A phenylalanine on a helix was the most distinctive residue of the site: in the starting model, three side chains of the antibody's heavy chain (HC) rested against it. The target was the plasmid stabilization system protein from Desulfovibrionaceae, possibly a single domain of it. Structures and outcomes alike came from a structure prediction model, not from measurement, so whether any of these antibodies really binds is unknown.

Target sequence: MLIKWAESAHRDIAAILRYFIEIQEKDVGQHLVKRLFATVDILAEFPNSGRPGQVKGTRELVIPDQSYVLVYKVTDHVEIARVLHSRQRWP

Starting antibody Fv, heavy chain (HC) and light chain (LC): VH: EVKLVESGGGLVKPGGSLKLSCAASGFTISDSIMSWVRQTPEKRLEWVATIYVPYGIIYSLDSVKGRFTFFRDNARNTLYLQMSSLRSEDTAMYFCSRKETSISLAYWGQGTLVTVSS VL: DVLMTQTPLSLPVGLGDQASISCRSSQSLLLSPDFNLLEWYLQKPGQSPKLLIYKASNRFSGVPDRFSGSGSGTDFTLKISRVEAEDLGVYYCFQGLLDPSTFGGGTKLEIK

This is the structural model for those sequences.
């Protein structure tokens, strides 16, 4: 199944990377992005792996061993909508 | 059709520099996750680097950090590897490769040979 | 670093024989249930490596069904049920999950 990325998800990733640079933990942010892309690859094969999301029509998948959640939609493809810290307010 | 073409290899003395190119067609490098892999004369394959191009994130072997830099030219749809302070152990065929979903090294170029010798 | 140990280093076979190649990882490559990030590549003489198997057991498009991958966690196997001349070359396992990414040492499949 094809993976597409919403612009909001790209902005979330950029913000996460800036945060880790600001706290002088650049390597942690880079490791998270590597783990994120590996987790997204799961959705290409198992698009319903995540739980039903808090926003109607979305699903949520926790990134293993990280405090982050993928918010995504499943249509004829998987669209990654957001990448959020587990303690962020959502919606 | 996805194609990758490496170039810029050659013979260089230890301590020298070379710039390798990976020209892409059939996809946009700026949206891609790209890797460099090298094959030694003993036929051992060694991953060198992975570049998450949209984010400018670079993972590389510790042994090449500070000597190899990676950058791109979006107008030419080309990834570059600038090598400096070359050592004899850097002698290898250098390949670039593109990731696909669930596949780390889905497409490979033909390679370009780098020989570091006195 | 994650060590990827392939055995055997050289595998002489007769055409039509079964071949079996082992890859052992020093750390688990299991990302989630039934999701092992382990790949197999074949390099024929004078060519670039080409993907055969991804996620330990999935054949890439155009790969004949005589190739099969199996295993989970740290122990993986590539089998060729009936070796053909086009299958000769060097087989490599690879992991791209853990940093640094690493290849196995290779297994040369050759005619005995």
């Amino acid at each position: 199944m094809l993976i597409k990325w919403a612009e909001s998800a790209h902005r979330d990733i950029a913000a996460i990377l800036r945060y880790f640079i600001e706290i002088q933990e650049k390597d942690v942010g880079q490791h998270l992005v590597k783990r994120l892309f590996a987790t997204v690859d799961i959705l290409a094969e198992f698009p319903n792996s995540g739980r039903p999301g808090q926003v109607k029509g979305t699903r949520e998948l926790v990134i293993p061993d990280q405090s982050y959640v993928l918010v995504y939609k499943v249509t004829d493809h998987v669209e990654i909508a957001r990448v959020l810290h587990s303690r962020q307010r959502w919606p | 059709e996805v194609k990758l073409v490496e170039s810029g290899g050659g013979l260089v003395k230890p301590g020298g520099s070379l710039k390798l190119s990976c020209a892409a067609s059939g996809f946009t490098i700026s949206d891609s996750i790209m890797s460099w892999v090298r094959q030694t004369p003993e036929k051992r394959l060694e991953w060198v680097a992975t570049i998450y191009v949209p984010y400018g994130i670079i993972y590389s072997l510790d042994s090449v950090k500070g000597r190899f830099t990676f950058f791109r030219d979006n107008a030419r749809n080309t990834l570059y590897l600038q090598m400096s302070s070359l050592r004899s152990e850097d002698t290898a065929m250098y390949f670039c490769s593109r990731k696909e979903t669930s596949i780390s090294l889905a497409y490979w170029g033909q390679g370009t040979l780098v020989t570091v010798s006195s | 670093d994650v060590l990827m140990t392939q055995t055997p280093l050289s595998l002489p076979v007769g055409l039509g024989d079964q071949a079996s190649i082992s890859c052992r990882s020093s750390q688990s490559l299991l990302l989630s249930p039934d999701f092992n990030l382990l790949e197999w590549y074949l390099q024929k003489p004078g060519q670039s490596p080409k993907l055969l198997i991804y996620k330990a057991s999935n054949r890439f498009s155009g790969v004949p069904d005589r190739f099969s991958g199996s295993g989970s966690g740290t122990d993986f196997t590539l089998k060729i049920s009936r070796v053909e001349a086009e299958d000769l070359g060097v087989y490599y396992c690879f992991q791209g999950l853990l940093d640094p990414s690493t290849f196995g040492g290779g297994t040369k499949l050759e005619i005995k």

Residues were numbered sequentially along each chain. The phenylalanine was target Phe37, contacted by HC Ile33, Tyr52 and Tyr55. Around it lay hydrophobic target residues (Ile13, Leu17, Val33, Ala38, Ile42) and polar or charged ones (His10, Gln30, Lys34, Asp41, Glu45). HC Lys99 formed a salt bridge with target Asp41, and LC Lys55 formed one with target Glu45. Each variant below was compared with the template, the best design up to that point.

Carrying HC threonine 101 to phenylalanine and HC serine 102 to asparagine, the binder was probably much weaker than the template. Both residues sat in CDR-H3 beside target Asp41. Thr101 lay against that aspartate, while Ser102 hydrogen-bonded with it through both its backbone and its side chain. The model could not place the variant with confidence, so the new contacts are unknown. Bulk at position 101 may have disturbed this close, polar contact, but the two changes were not separated. The template was unchanged.

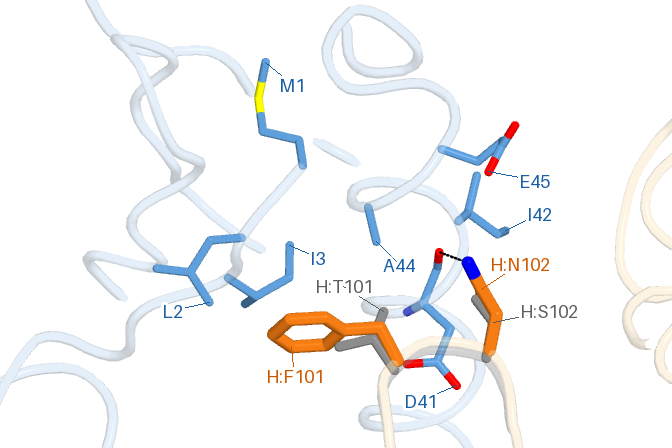
HC Thr101 to Phe and HC Ser102 to Asn, with the old side chains in gray, the new ones in orange and target residues, including Asp41, Ile42 and Glu45, in blue. Throughout, dashed lines are the polar contacts of just the one model drawn; the text follows the consensus of the predictions, so the two can differ.

Applied to the template, HC proline 54 to lysine was predicted to favor binding. Pro54, in CDR-H2, had no steady contact with the target. Lys54 reached target His10 and lay against it. The longer side chain probably helped simply by adding contact where there had been none. This variant became the template.

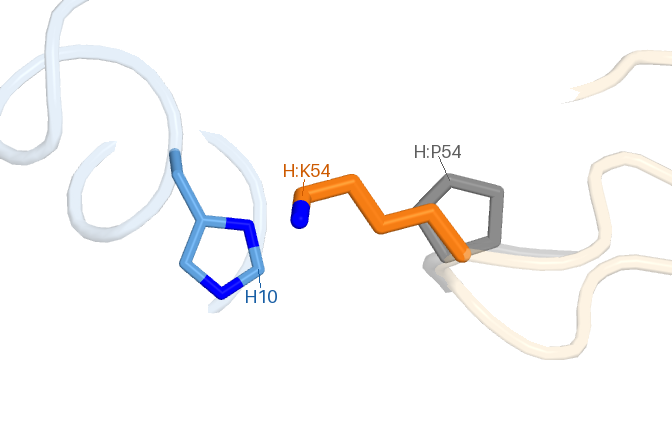
HC Pro54 to Lys, shown with target His10.

Our calculations indicated that HC tyrosine 55 to methionine with HC isoleucine 58 to proline disfavored complex formation with the target. Both positions were in CDR-H2. Tyr55 had rested against target His10, Ile13 and Phe37; Met55 kept the last two but lost His10. Residue 58 grazed target Gln30 before and after. Nearby, HC Tyr59 lost its side-chain hydrogen bond to the backbone of Gln30, and a new salt bridge between HC Lys65 and target Asp27 did not make up the difference. Losing the aromatic ring at 55 was a plausible cause, though the proline may have contributed. The template stayed as it was.

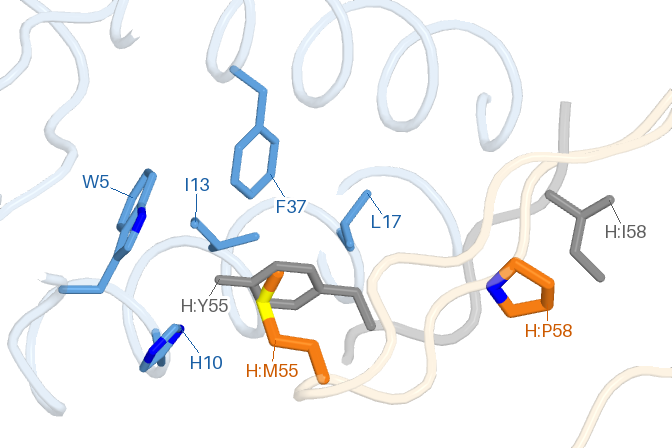
HC Tyr55 to Met and HC Ile58 to Pro, shown with target residues including His10, Ile13 and Phe37.

Scored the variant with HC serine 102 to glycine and LC leucine 31 to phenylalanine; predicted verdict: highly beneficial. In CDR-H3, Gly102 kept the backbone hydrogen bond to target Asp41 that Ser102 had made. In CDR-L1, Leu31 had touched target Ala38 and Ile42, whereas Phe31 spread over Arg35, Ala38, Thr39, Ile42 and Pro64. The larger aromatic surface probably accounted for the wider contact, but the gain belonged to the pair. Both changes were carried forward.

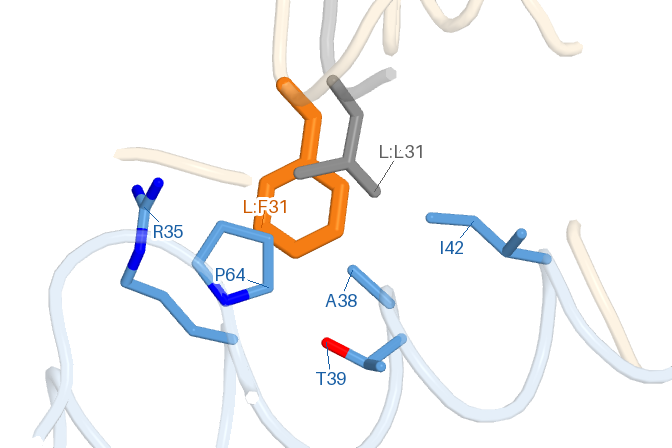
LC Leu31 to Phe, shown with target Arg35, Ala38, Thr39, Ile42 and Pro64.

Carrying LC glycine 96 to arginine, the binder was probably much weaker than the template. Gly96, in CDR-L3, had offered a backbone hydrogen bond to target Lys34. Arg96 gave that up for a salt bridge with target Asp41, the residue already paired with HC Lys99. A bulky charged side chain probably fitted poorly where glycine had none. The template was kept.

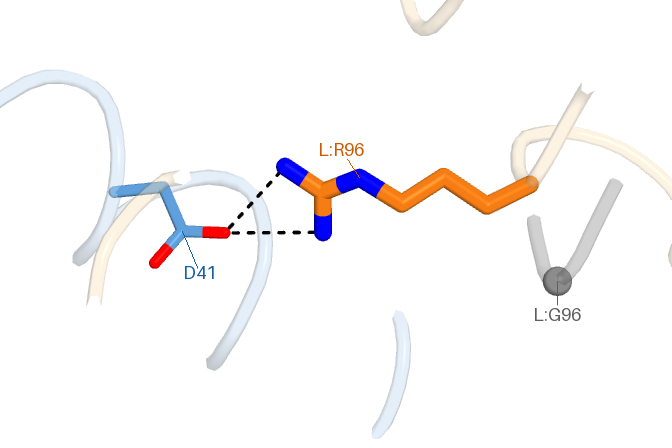
LC Gly96 to Arg, shown with target Asp41.

Applied to the template, HC tyrosine 59 to leucine together with LC phenylalanine 35 to methionine was predicted to disfavor binding strongly. In CDR-H2, Tyr59 had lain against target Lys26, Gly29, Gln30 and Val33, with a side-chain hydrogen bond to the backbone of Gln30; Leu59 touched only Gln30 and Lys34. In CDR-L1, Phe35 had covered target Ile42, Glu45 and Phe46, and Met35 kept only Ile42. Two aromatic rings were lost at once, which probably shrank the interface, but the variant could not say which loss mattered more. The template did not change.

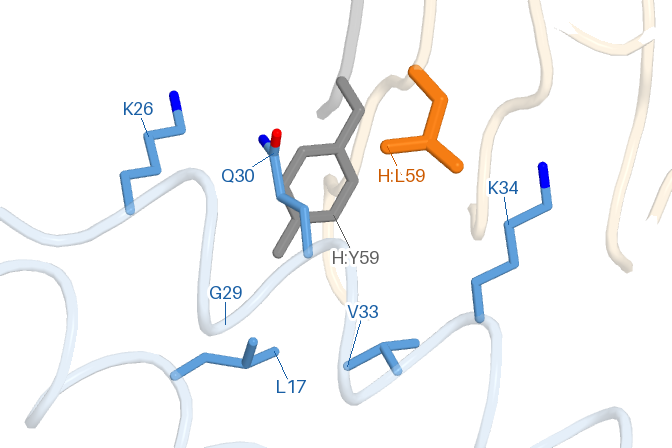
HC Tyr59 to Leu, shown with target residues including Lys26, Gln30, Val33 and Lys34.

Our calculations indicated that HC isoleucine 33 to tryptophan disfavored complex formation with the target. In CDR-H1, Ile33 had rested against target Phe37 alone. Trp33 touched Phe37, Val33 and Lys34, so its own contacts grew. Meanwhile HC Tyr52 lost target Val33, HC Tyr55 lost Ala14, and HC Ile58 lost a backbone hydrogen bond to Lys26. The larger side chain probably displaced its neighbors. The earlier template remained.

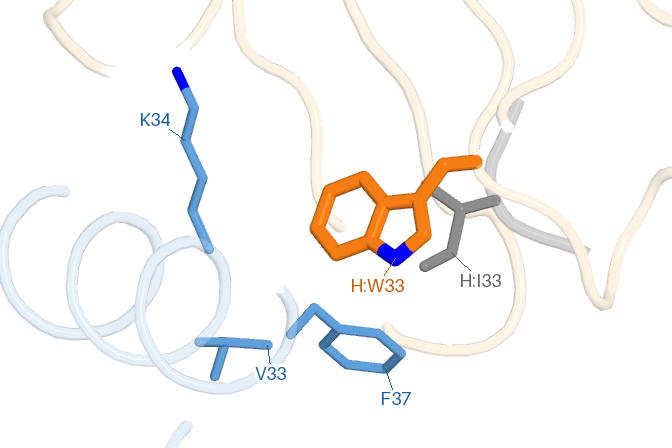
HC Ile33 to Trp, shown with target Val33, Lys34 and Phe37.

Scored the LC phenylalanine 31 to proline variant; predicted verdict: strongly detrimental. In CDR-L1, Phe31 had covered target Arg35, Ala38, Thr39, Ile42 and Pro64, and Pro31 held none of them steadily. As this was the only change, the loss could be traced to position 31, probably because the broad aromatic surface was gone. Phe31 was retained.

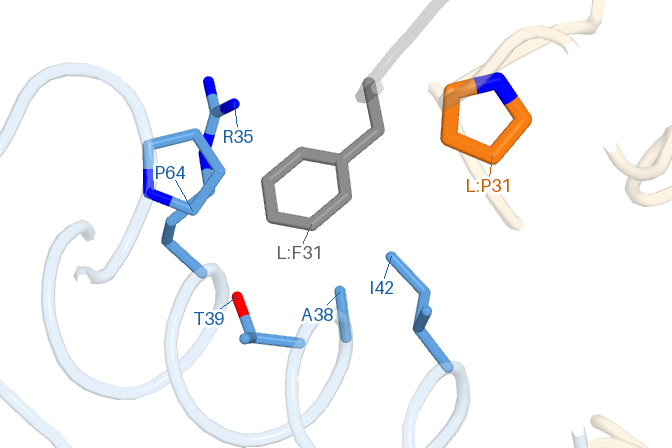
LC Phe31 to Pro, shown with target Arg35, Ala38, Thr39, Ile42 and Pro64.

Carrying LC aspartate 99 to isoleucine and LC proline 100 to glutamate, the binder was probably much weaker than the template. Both lay in CDR-L3. Asp99 had formed a salt bridge with target Lys34 and a hydrogen bond with Gln30; Ile99 only rested against His31. Pro100 had grazed Lys34, and Glu100 found no steady contact. An uncharged side chain at 99 could not pair with the lysine, a likely reason for the loss, although the changes came together. The template stood.

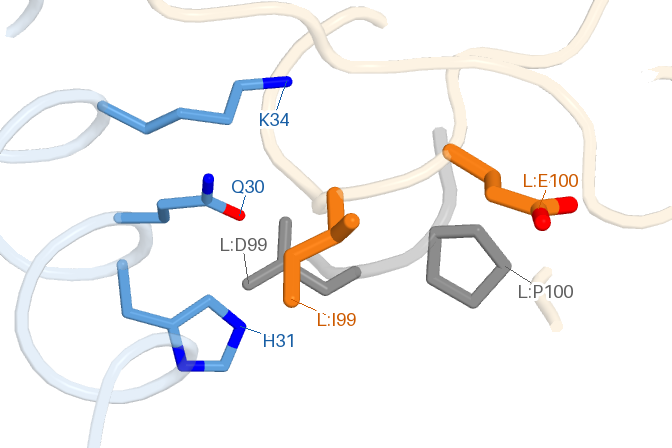
LC Asp99 to Ile and LC Pro100 to Glu, shown with target Gln30, His31 and Lys34.

Applied to the template, LC phenylalanine 31 to leucine with LC aspartate 99 to phenylalanine was predicted to disfavor binding strongly. No reliable placement emerged, so only the old contacts could be described: Phe31 across target Arg35 to Pro64, and Asp99 at Gln30 and Lys34. Leucine had occupied position 31 in the starting design, so it was not unworkable in itself. Removing the negative charge at 99 may have cost more, but this variant could not show it. Neither change was kept.

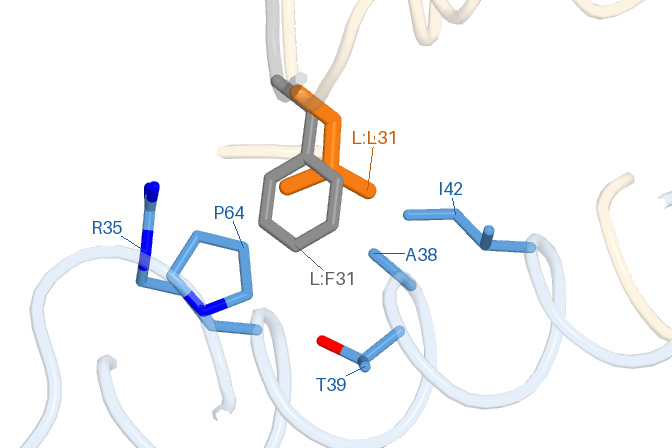
LC Phe31 to Leu, laid onto the earlier design's pose, with target Arg35, Ala38, Thr39, Ile42 and Pro64.

Our calculations indicated that LC phenylalanine 35 to leucine with LC aspartate 99 to tyrosine strongly disfavored complex formation with the target. Again the model gave no trustworthy pose. The template's Phe35 had covered target Ile42, Glu45 and Phe46, and its Asp99 had paired with Lys34. Tyrosine is polar but carries no negative charge to replace that pairing, a possible reason that left the share of Leu35 open. The template was retained.

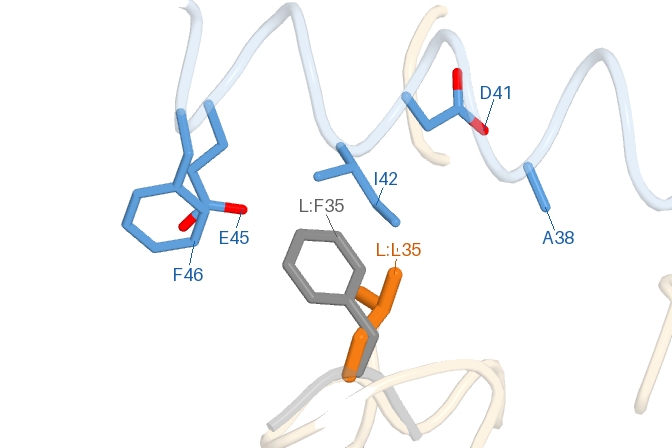
LC Phe35 to Leu, laid onto the earlier design's pose, with target residues including Ile42, Glu45 and Phe46.

Scored the variant with HC tyrosine 59 to phenylalanine and LC serine 32 to tyrosine; predicted verdict: beneficial. In CDR-H2, Phe59 gave up the side-chain hydrogen bond to the backbone of target Gln30 but kept an aromatic ring, which lay against Gln30, His31 and Lys34. In CDR-L1, Ser32 had only grazed target Ile42, while Tyr32 rested against Ile42 and Ser49. Added aromatic contact from Tyr32 probably helped, though the two changes were not tested apart. Both entered the template.

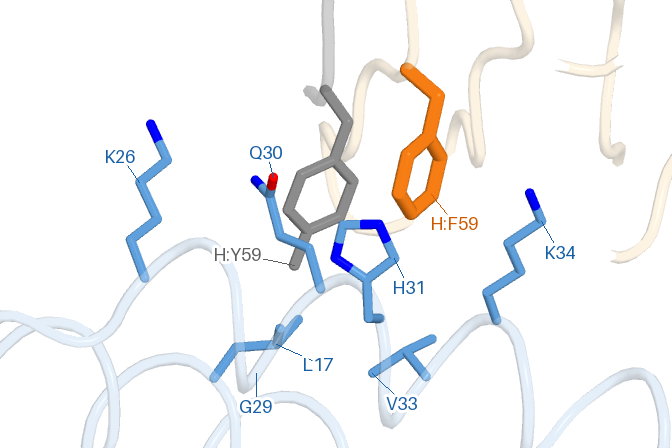
HC Tyr59 to Phe, shown with target residues including Lys26, Gln30, His31 and Lys34.

Carrying HC lysine 99 to tyrosine, the binder was probably much weaker than the template. In CDR-H3, Lys99 had formed a salt bridge with target Asp41, and Tyr99 replaced it with a hydrogen bond. Without the positive charge, the attraction to the aspartate was probably weaker. Lys99 stayed in the template.

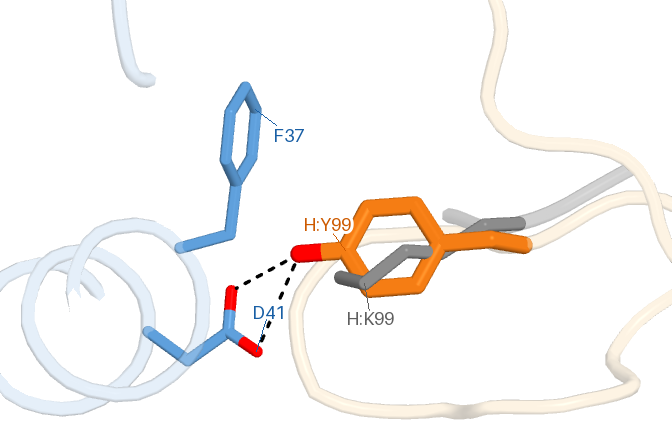
HC Lys99 to Tyr, shown with target Phe37 and Asp41.

Applied to the template, HC tyrosine 52 to aspartate was predicted to disfavor binding strongly. In CDR-H2, Tyr52 had rested against target Lys34 and Phe37. The variant could not be placed with confidence, so whether Asp52 met the lysine is unknown. A small charged side chain was probably a poor substitute for an aromatic one beside Phe37. The template kept Tyr52.

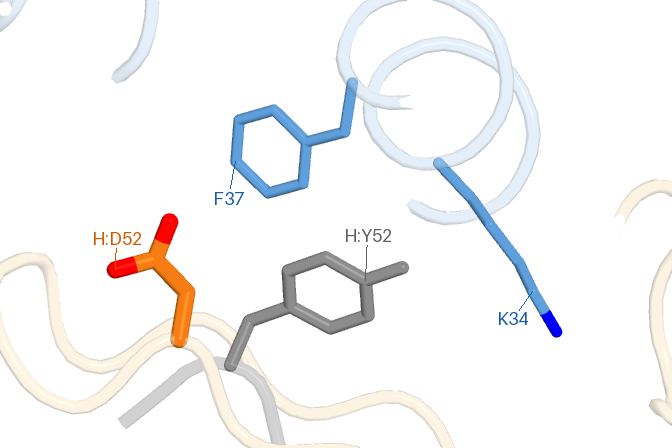
HC Tyr52 to Asp, shown with target Lys34 and Phe37.

Our calculations indicated that HC tyrosine 55 to arginine with LC phenylalanine 31 to valine strongly disfavored complex formation with the target. Tyr55 had hydrogen-bonded to target His10 and lain against Ile13, Leu17 and Phe37. Arg55 formed a salt bridge with Glu7 and touched His10, losing the hydrophobic group. Val31 retained only Ile42 from the wide patch under Phe31. The whole binder also shifted on the target, and HC Ile33 lost Phe37. Less aromatic surface on both chains probably contributed, in proportions the variant left unresolved. The template was unaltered.

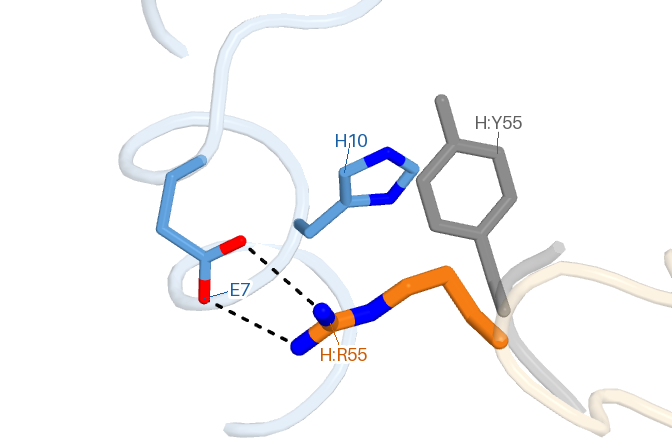
HC Tyr55 to Arg, with the old binder laid onto the new pose and target Glu7 and His10 drawn.

Scored the variant with HC lysine 54 to asparagine and LC glycine 96 to glutamate; predicted verdict: detrimental. Asn54 only grazed target His10, probably because it is shorter than lysine. Glu96 made a backbone hydrogen bond to target Lys34, but LC Tyr32 lost Ile42 and Ser49 while gaining Pro64, and LC Phe35 lost Asp41. The contacts did not show which change was responsible. Lys54 and Gly96 remained.

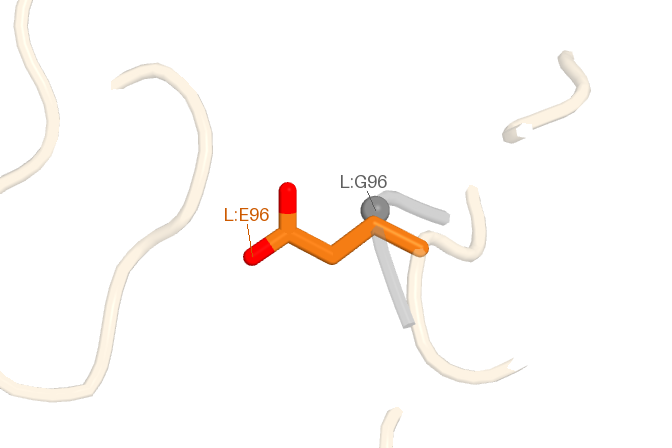
LC Gly96 to Glu, with no target residue close enough to be drawn.

Carrying LC phenylalanine 35 to methionine and LC leucine 37 to proline, the binder was probably no different from the template. In CDR-L1, Met35 kept target Ile42 but lost Asp41 and Phe46. Residue 37 went from a marginal contact with Ala38 to none. LC Lys55 gained a side-chain hydrogen bond to the backbone of Asp41, which may have offset some of the loss. The changes were not carried forward.

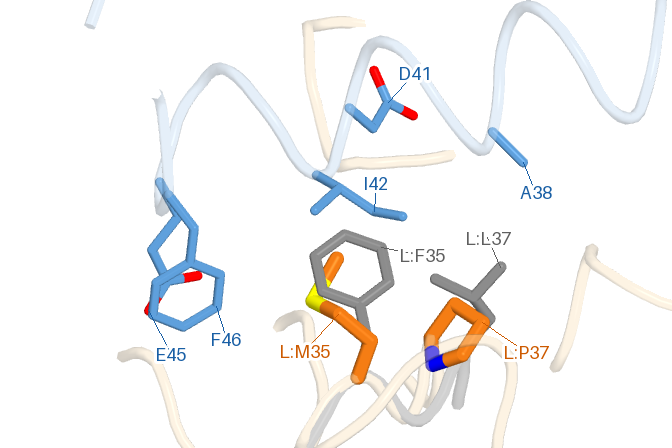
LC Phe35 to Met and LC Leu37 to Pro, shown with target residues including Ala38, Asp41, Ile42 and Phe46.

The best design overall was therefore the template carrying HC Lys54, Phe59 and Gly102 with LC Phe31 and Tyr32. It was predicted to be a much stronger binder than the starting antibody.

Best design, HC and LC: VH: EVKLVESGGGLVKPGGSLKLSCAASGFTISDSIMSWVRQTPEKRLEWVATIYVKYGIIFSLDSVKGRFTFFRDNARNTLYLQMSSLRSEDTAMYFCSRKETGISLAYWGQGTLVTVSS VL: DVLMTQTPLSLPVGLGDQASISCRSSQSLLFYPDFNLLEWYLQKPGQSPKLLIYKASNRFSGVPDRFSGSGSGTDFTLKISRVEAEDLGVYYCFQGLLDPSTFGGGTKLEIK

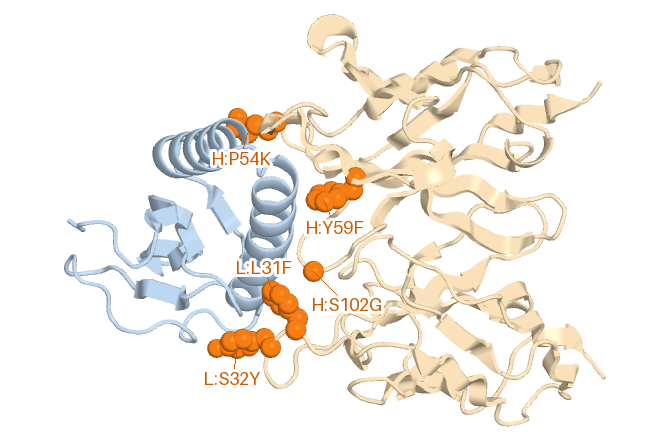
The whole complex, with the target in pale blue, the binder in pale orange and the side chains that differ from the starting design as orange spheres.

For this target, the predictions favored an aromatic HC surface around Phe37. Tyr52 was the clearest case, since aspartate alone there was strongly disfavored. Tyr55 also appeared valuable, though both of its replacements came with other changes. Ile33 was preferred to the larger tryptophan. At HC 59, phenylalanine was accepted and leucine was not, each in a paired variant, so an aromatic ring seemed to matter more than the tyrosine's hydrogen bond. Lysine at HC 54 was favored for its reach to His10.

Charge mattered at two places. HC Lys99 was best kept opposite target Asp41, and LC Asp99, near target Lys34, was probably best left acidic: isoleucine, phenylalanine and tyrosine all fared much worse, always alongside a second change. On the light chain, a broad aromatic residue at 31 was favored and proline was to be avoided; tyrosine at 32 looked helpful. Position 35 remained uncertain, because methionine was tolerated in one pairing and not in another. Arginine at LC 96 was best avoided, and glutamate there was doubtful.